The target is a DUF6794 domain-containing protein from Saprospirales, and the sequence shown may be just one domain of it.

Target sequence: MMADWYFRRLLVWIFAFSGIAGSAFAQKPPENKEEYELAYQKRITQDYLFEVYIPADLTDAFIQLNKLIDEPSKLKFKSLEEEEAANRLFFSLGRWIMHNWGFYGGSRLSHFLRELGISHPEDMARFIIITYHRNLNRKPLDVKPLLERFQAERKKEIEERRKEGTILSEETRKVGKGGGQK

Starting design, a 92-residue helical minibinder: MDEEELKEELEEALEEYQEAAKELYEAYYEYKETGDGEELVEKLREYLEAQSELDFALFKYALEVEDDDELAIEVIEIMREIDEEIEELMNV

The predicted pose of the binder on its target:
């Protein structure tokens, strides 16, 4: 969680510096919700971020991955189990996807995925790896069940964090109330 | 490419990433002292390219080795350490 927040700040810094070629670069990174939203709306309209081409949708993402990955690597990737591919390659291919396609700061691809129902950058990367694996193996993408799975897992994680916060708050209130019952 | 060639490529990419991160660190300090960000932008671009190349070299290597491979684990740890160092630098 903290690492994700720092990563977002780094990406914002990188985005801000990409415009250094003029006096407009003297502007600092977004510091409030309004400035962040304006920057996001601009980023999601761009074909390129920091000279990197950003796929417009899932099909375009597969086209780009097909260009980047040589045939021997594709064959090996295809031979992995689907869940193994997603887990094993997260810190390499997944990291590449999140960084190069602007998932933390926002991009037209991450916006497309948000509209499908996936909002966390790590889930977006896993979703792309899984659907690309299915595509290469000529399997149905089955996007809807996959989206529902990620949404359910994310909702469960949020509820577990909420329960932990509620338990800590109740323990604090009970201790204070008990002290008042002398 | 065979496993030995992939290993060599990964080690080269890691070295270039570490050097790019060092140069980015130095360029950030120079920017803070002078207010001139031309070197910083150039080194940031080089760092992002090196990061991209390392991620992809690790991807190809990870396809050939097991989850417990010592080199893969070491590379991931170095990537995390440098990511944190650069984030802390930019945060202040």
């Amino acid at each position: 969680m903290m690492a994700d927040w720092y990563f977002r700040r780094l990406l914002v810094w990188i985005f801000a510096f990409s415009g250094i070629a003029g006096s407009a670069f003297a502007q600092k990174p977004p510091e409030n919700k309004e400035e962040y939203e304006l920057a996001y709306q601009k980023r999601i309209t761009q074909d390129y971020l920091f000279e990197v081409y950003i796929p417009a949708d899932l099909t375009d993402a597969f086209i780009q991955l097909n260009k980047l990955i040589d045939e021997p690597s594709k064959l090996k990737f295809k031979s992995l189990e689907e869940e193994e591919a997603a887990n094993r390659l997260f810190f390499s291919l997944g990291r590449w996807i999140m960084h190069n396609w602007g998932f933390y700061g926002g991009s037209r691809l991450s916006h497309f995925l948000r509209e499908l129902g996936i909002s966390h950058p790590e889930d977006m990367a896993r979703f792309i790896i899984i659907t690309y694996h299915r595509n290469l193996n000529r399997k149905p993408l089955d996007v809807k069940p996959l989206l529902e799975r990620f949404q359910a897992e994310r909702k469960k994680e949020i509820e577990e964090r909420r329960k932990e916060g509620t338990i800590l708050s109740e323990e604090t209130r009970k201790v204070g109330k008990g002290g008042g019952q002398k | 490419m065979d496993e030995e060639e992939l290993k060599e490529e990964l080690e080269e990419a890691l070295e270039e990433y570490q050097e790019a991160a060092k140069e980015l660190y130095e360029a950030y300090y120079e920017y803070k002292e002078t207010g001139d960000g031309e070197e910083l932008v150039e080194k940031l671009r080089e760092y992002l390219e090196a990061q991209s190349e390392l991620d992809f070299a690790l991807f190809k290597y990870a396809l050939e080795v097991e989850d417990d491979d010592e080199l893969a684990i070491e590379v991931i740890e170095i990537m995390r350490e440098i990511d944190e160092e650069i984030e802390e630098l930019m945060n202040v």

The site is mostly helical. It combines hydrophobic target residues, including L68, I69, L89, F91, L93 and W96, with charged and polar ones such as K76, R88, R95 and H99. All structures and binding effects described here come from computation rather than measurement. Each variant is made from the running best and compared with it.

## Variant 1: F59Y/D67S

The binder's F59, in helix 2, rests against target I69, L89 and L93, while its loop residue D67 forms a salt bridge with R88. What does F59Y/D67S do to predicted target engagement?

Prediction: Probably much weaker engagement, so the starting design stays. Y59 keeps those neighbours and adds S73, but S67 only grazes R88. A hydroxyl in a greasy pocket, the lost salt bridge, or both could be responsible.

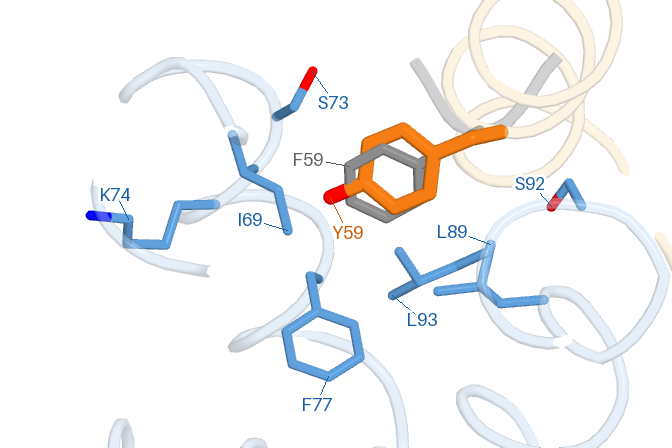
F59Y beside target I69, S73, L89 and L93, with the old side chain gray, the new one orange and target residues blue. Throughout, dashed lines are the polar contacts of just the one model drawn; the text counts only contacts that most of the models share.

## Variant 2: K60E/E64L

In helix 2, binder K60 brushes target D70 and S73, and E64 brushes K76. After K60E/E64L, does predicted binding go down?

Prediction: No, it stays about level, and neither mutation is kept. The pose shifts, E60 sits near the like-charged D70, and L64 hardly reaches K76. These contacts may be too peripheral to matter much.

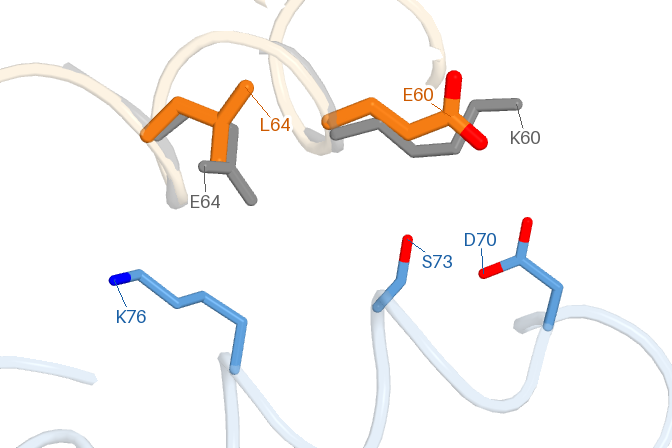
K60E/E64L with target D70, S73 and K76.

## Variant 3: M79F

Binder M79, in helix 3, lies against target R95. After M79F, is the binder expected to bind more or less avidly?

Prediction: Apparently neither, and methionine stays. The ring keeps R95 and also reaches F91, so there seems to be room for an aromatic side chain but little reward.

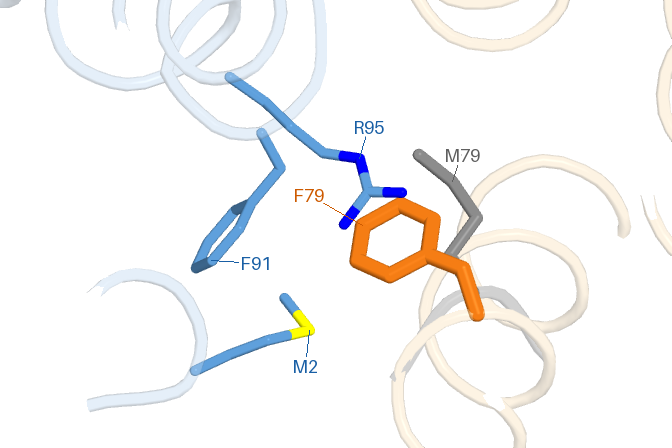
M79F with target F91 and R95.

## Variant 4: L40N

Binder L40, in helix 2, leans on target F17. In the model, does L40N tighten or loosen the complex?

Prediction: Neither to any clear degree, and the mutation is dropped. N40 finds no stable partner, the pose moves, and binder Q51 no longer lies against R95. The hydrophobic contact with F17 appears dispensable.

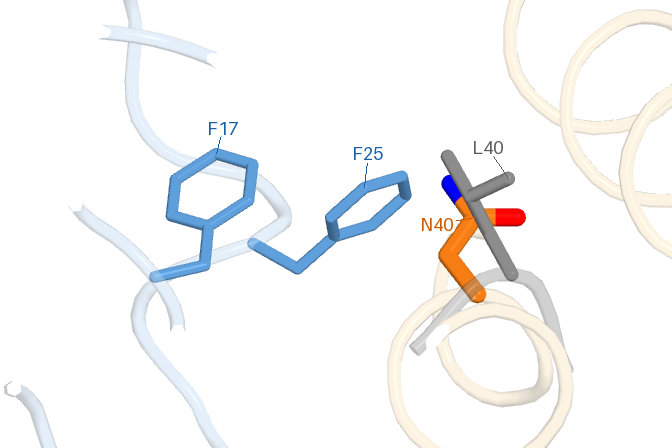
L40N with target F17 and F25.

## Variant 5: F56M

Binder F56, in helix 2, nestles against target L68, I69 and W96. Would F56M hurt predicted binding?

Prediction: No, it should help, and F56M becomes the running best. M56 keeps L68 and W96 but gives up I69, while the pose shifts and binder Q51 loses its contact with R95. Lost contacts do not explain a gain. Perhaps flexible methionine lets the helix settle more comfortably than a rigid ring does.

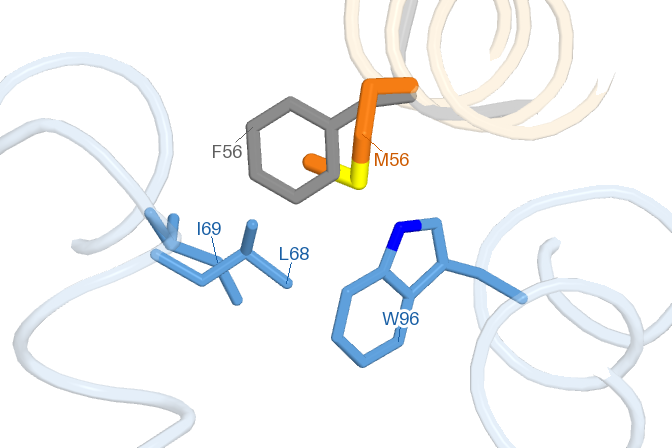
F56M with target L68, I69 and W96.

## Variant 6: E87L

Binder E87, in helix 3, only skims target L10. What is the predicted consequence of E87L for engagement?

Prediction: Probably no real change, so the running best still carries F56M alone. L87 settles against Y6 and L10, and binder Q51 regains R95. Extra hydrophobic contact with this end of the target seems to add little.

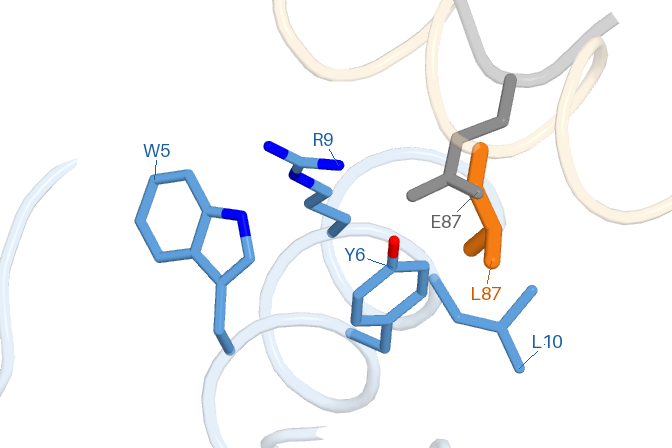
E87L with target Y6 and L10.

## Variant 7: D67N/V92I

Binder D67 pairs with the charge of target R88, and the terminal V92 grazes L10. Does modelled binding fall after D67N/V92I?

Prediction: No, it holds roughly steady, and neither mutation is carried forward. N67 lies against R88 and hydrogen-bonds to it, while I92 merely brushes R9. A neutral hydrogen bond may be able to replace the salt bridge, which the shorter serine in variant 1 did not provide.

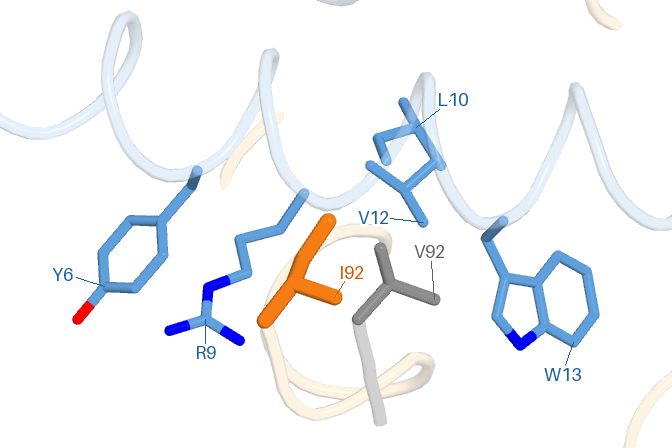
V92I with target Y6, R9, L10 and W13.

## Variant 8: L63Y/E87Y

Binder L63, in helix 2, sits among target S73, K76, F77 and L89, whereas E87 scarcely meets L10. Is predicted binding more or less avid with L63Y/E87Y?

Prediction: Far less avid, it seems, and the variant is discarded. The model cannot place the binder reliably, so the new contacts are unknown. Tyrosine may overfill the pocket that holds L63, although a contribution from E87Y cannot be excluded.

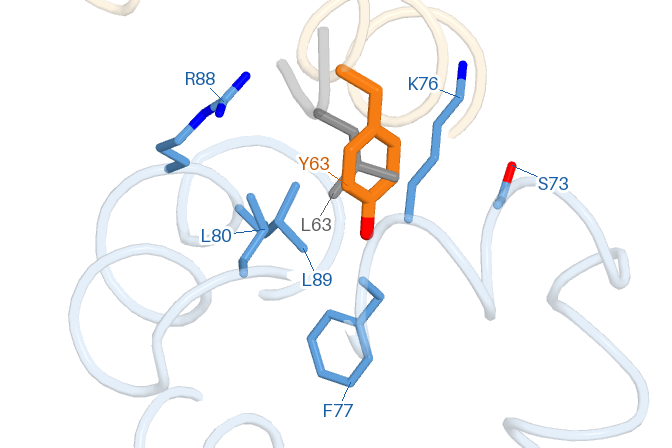
L63Y with target S73, K76, F77 and L89.

## Variant 9: D55R/E64R

Binder D55, in helix 2, lies against target R95 and W96 and forms a salt bridge with R95. In the running best, E64 forms another with K76. Does D55R/E64R tighten or loosen the modelled complex?

Prediction: It loosens the complex greatly, and the running best stands. Both salt bridges disappear, though R55 touches S92, R95 and W96, and R64 pairs with D70. The pose shifts, bringing binder Y31, L40 and V41 onto F7 while L48 loses F50 and Q51 loses H99. Placing arginine beside the positive R95 is a plausible cause, but the two charge reversals are not separated.

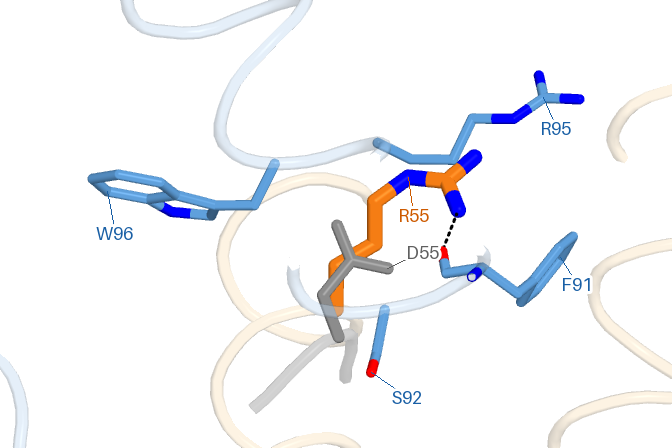
D55R with target S92, R95 and W96.

## Variant 10: E84R

Binder E84, in helix 3, has no consistent contact with the target. Would E84R be expected to harm binding?

Prediction: No, it likely has no real effect, and it is not kept. R84 also lacks a partner, although the pose moves and binder Q51 regains R95. Charge probably matters little at a position that stays clear of the target.

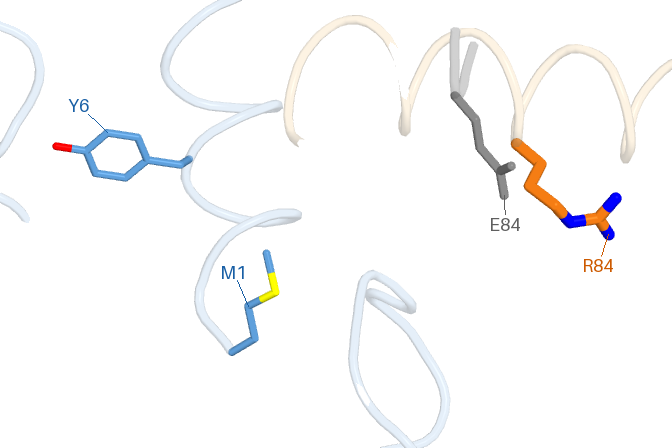
E84R with target M1 and Y6.

## Variant 11: D55E/R80L

Binder D55 contacts target W96 and pairs with R95. R80, in helix 3, touched F91 in the starting design but has no stable partner in the running best. How does D55E/R80L affect predicted engagement?

Prediction: Probably stronger engagement, and both mutations join F56M in the running best. E55 keeps the aspartate's contacts and adds hydrogen bonds to H99 and the backbone of W96, while L80 rests on F91. Elsewhere, binder V41 meets S18 and S52 hydrogen-bonds to N100. Glutamate's longer reach with the same charge may help, as may leucine's fit against an aromatic ring, but neither mutation is tested alone.

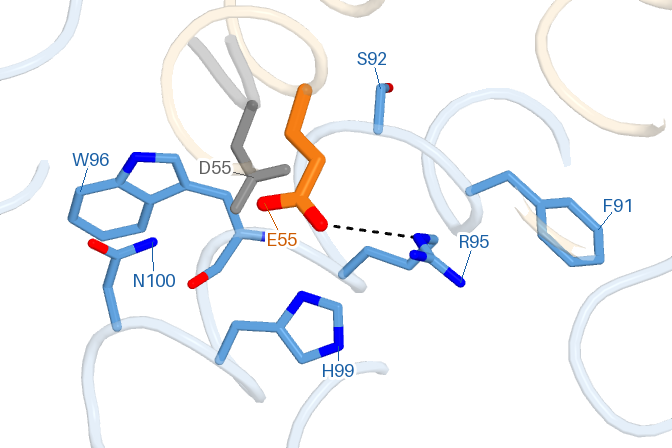
D55E with target R95, W96, H99 and N100.

## Variant 12: E87A

Binder E87 now just brushes target A3. Does E87A lower computed binding?

Prediction: No, it stays about the same, and glutamate remains. A87 makes no lasting contact, the pose shifts, and binder V41 leaves S18. Together with E87L, this suggests that the position contributes little, though the tyrosine of variant 8 leaves its tolerance for bulk uncertain.

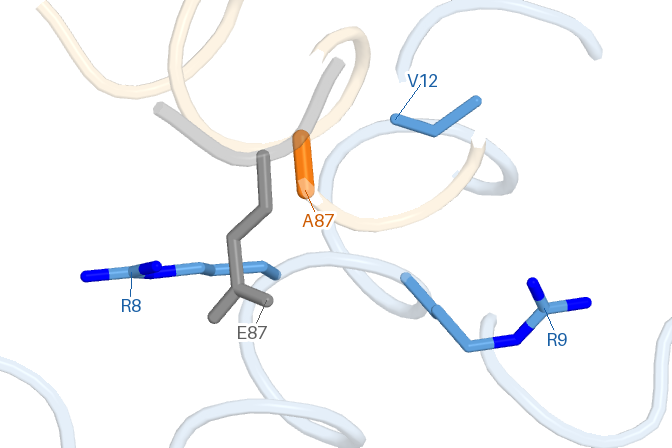
E87A with target R8, R9 and V12, the old binder laid onto the new pose.

## Variant 13: Q51R

Binder Q51, in helix 2, lies against target H99 and hydrogen-bonds to it. Does Q51R make modelled binding more or less avid?

Prediction: Apparently neither, so glutamine stays. R51 preserves both interactions with H99 but brings a positive charge near R95, and V41 loses S18 as the pose adjusts. Keeping hold of H99 may be what makes the substitution tolerable.

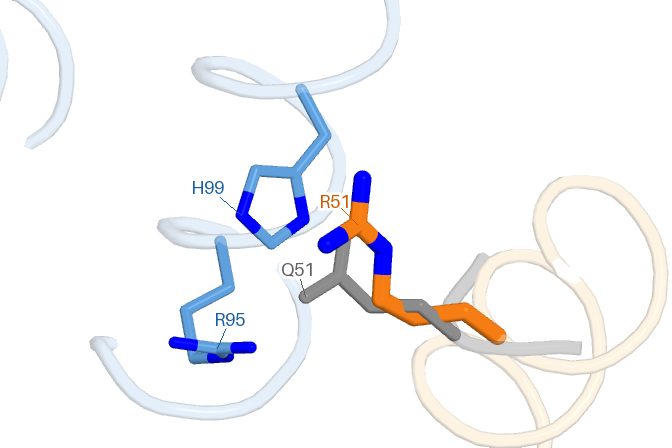
Q51R with target R95 and H99.

## Variant 14: M90K

Binder M90, late in helix 3, rests on target L10. In the model, is the complex tighter or looser with M90K?

Prediction: Neither, and the running best is unchanged. The pose shifts, and K90 leaves L10 and only skims K28. This hydrophobic contact, like the one at binder position 40, appears to bear little weight.

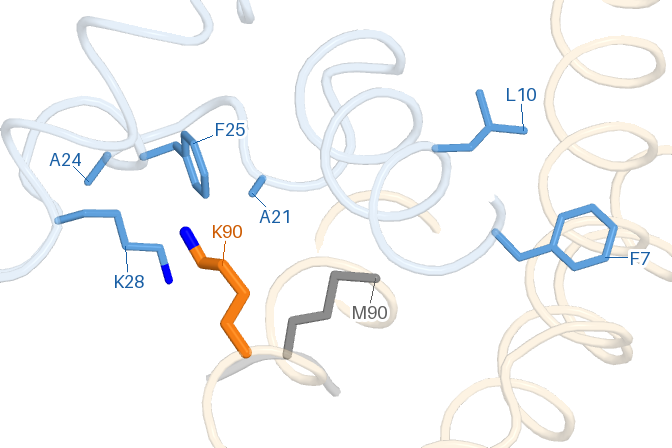
M90K with target L10 and K28.

## Variant 15: A62Q

Binder A62, in helix 2, makes glancing contact with target R88 and L89. Would A62Q hurt the predicted hold on the target?

Prediction: No, it likely makes little difference, and it is not adopted. Q62 lies against L89 and hydrogen-bonds to S92 and R88, with backbone groups involved in the R88 bonding. The pose shifts and V41 loses S18. The new bonds may only repay the cost of stripping water from the polar groups.

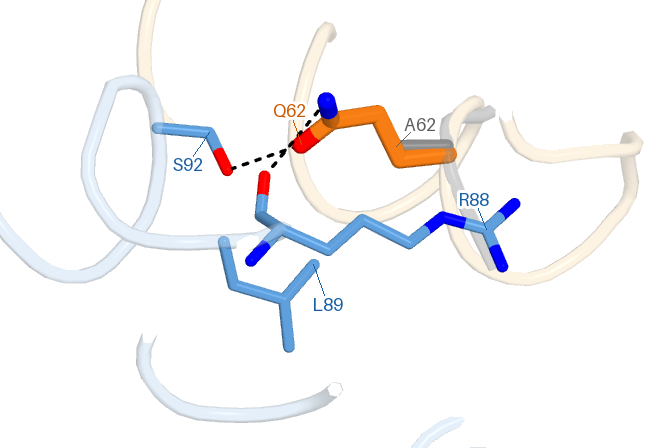
A62Q with target R88, L89 and S92.

## What this target wants

The best design overall carries D55E/F56M/R80L. Its modelled interface is confident, and it is predicted to bind far better than the starting design.

Final design: MDEEELKEELEEALEEYQEAAKELYEAYYEYKETGDGEELVEKLREYLEAQSELEMALFKYALEVEDDDELAIEVIEIMLEIDEEIEELMNV

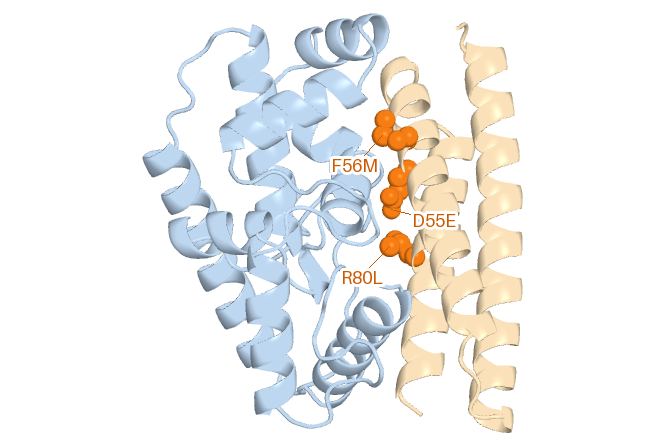
The whole final complex, with the target pale blue, the binder pale orange and side chains that differ from the start as orange spheres.

The predictions favor a hydrophobic core on binder helix 2: flexible methionine at 56 against target L68 and W96, phenylalanine at 59 against I69, L89 and L93, and leucine at 63 beside F77 and L89. On helix 3, binder I76 and L80 cover target F91, although the benefit of L80 is seen only together with E55.

Around that core, the predictions favor acidic binder residues facing the target's positive charges: E55 and D83 at R95, E64 at K76, and D67 at R88, where asparagine also seems acceptable. Binder position 51 suits a long polar side chain that reaches H99, and S52 supplies hydrogen bonds to W96 and N100.

The combinations to avoid, as modelled, are F59Y/D67S, L63Y/E87Y and D55R/E64R. They suggest keeping tyrosine out of the core pockets and preserving partners for the target's positive charges, though no single mutation is isolated as the cause. The single mutations tried at binder positions 40, 62, 79, 84, 87 and 90 leave predicted binding about level, even when they add contacts.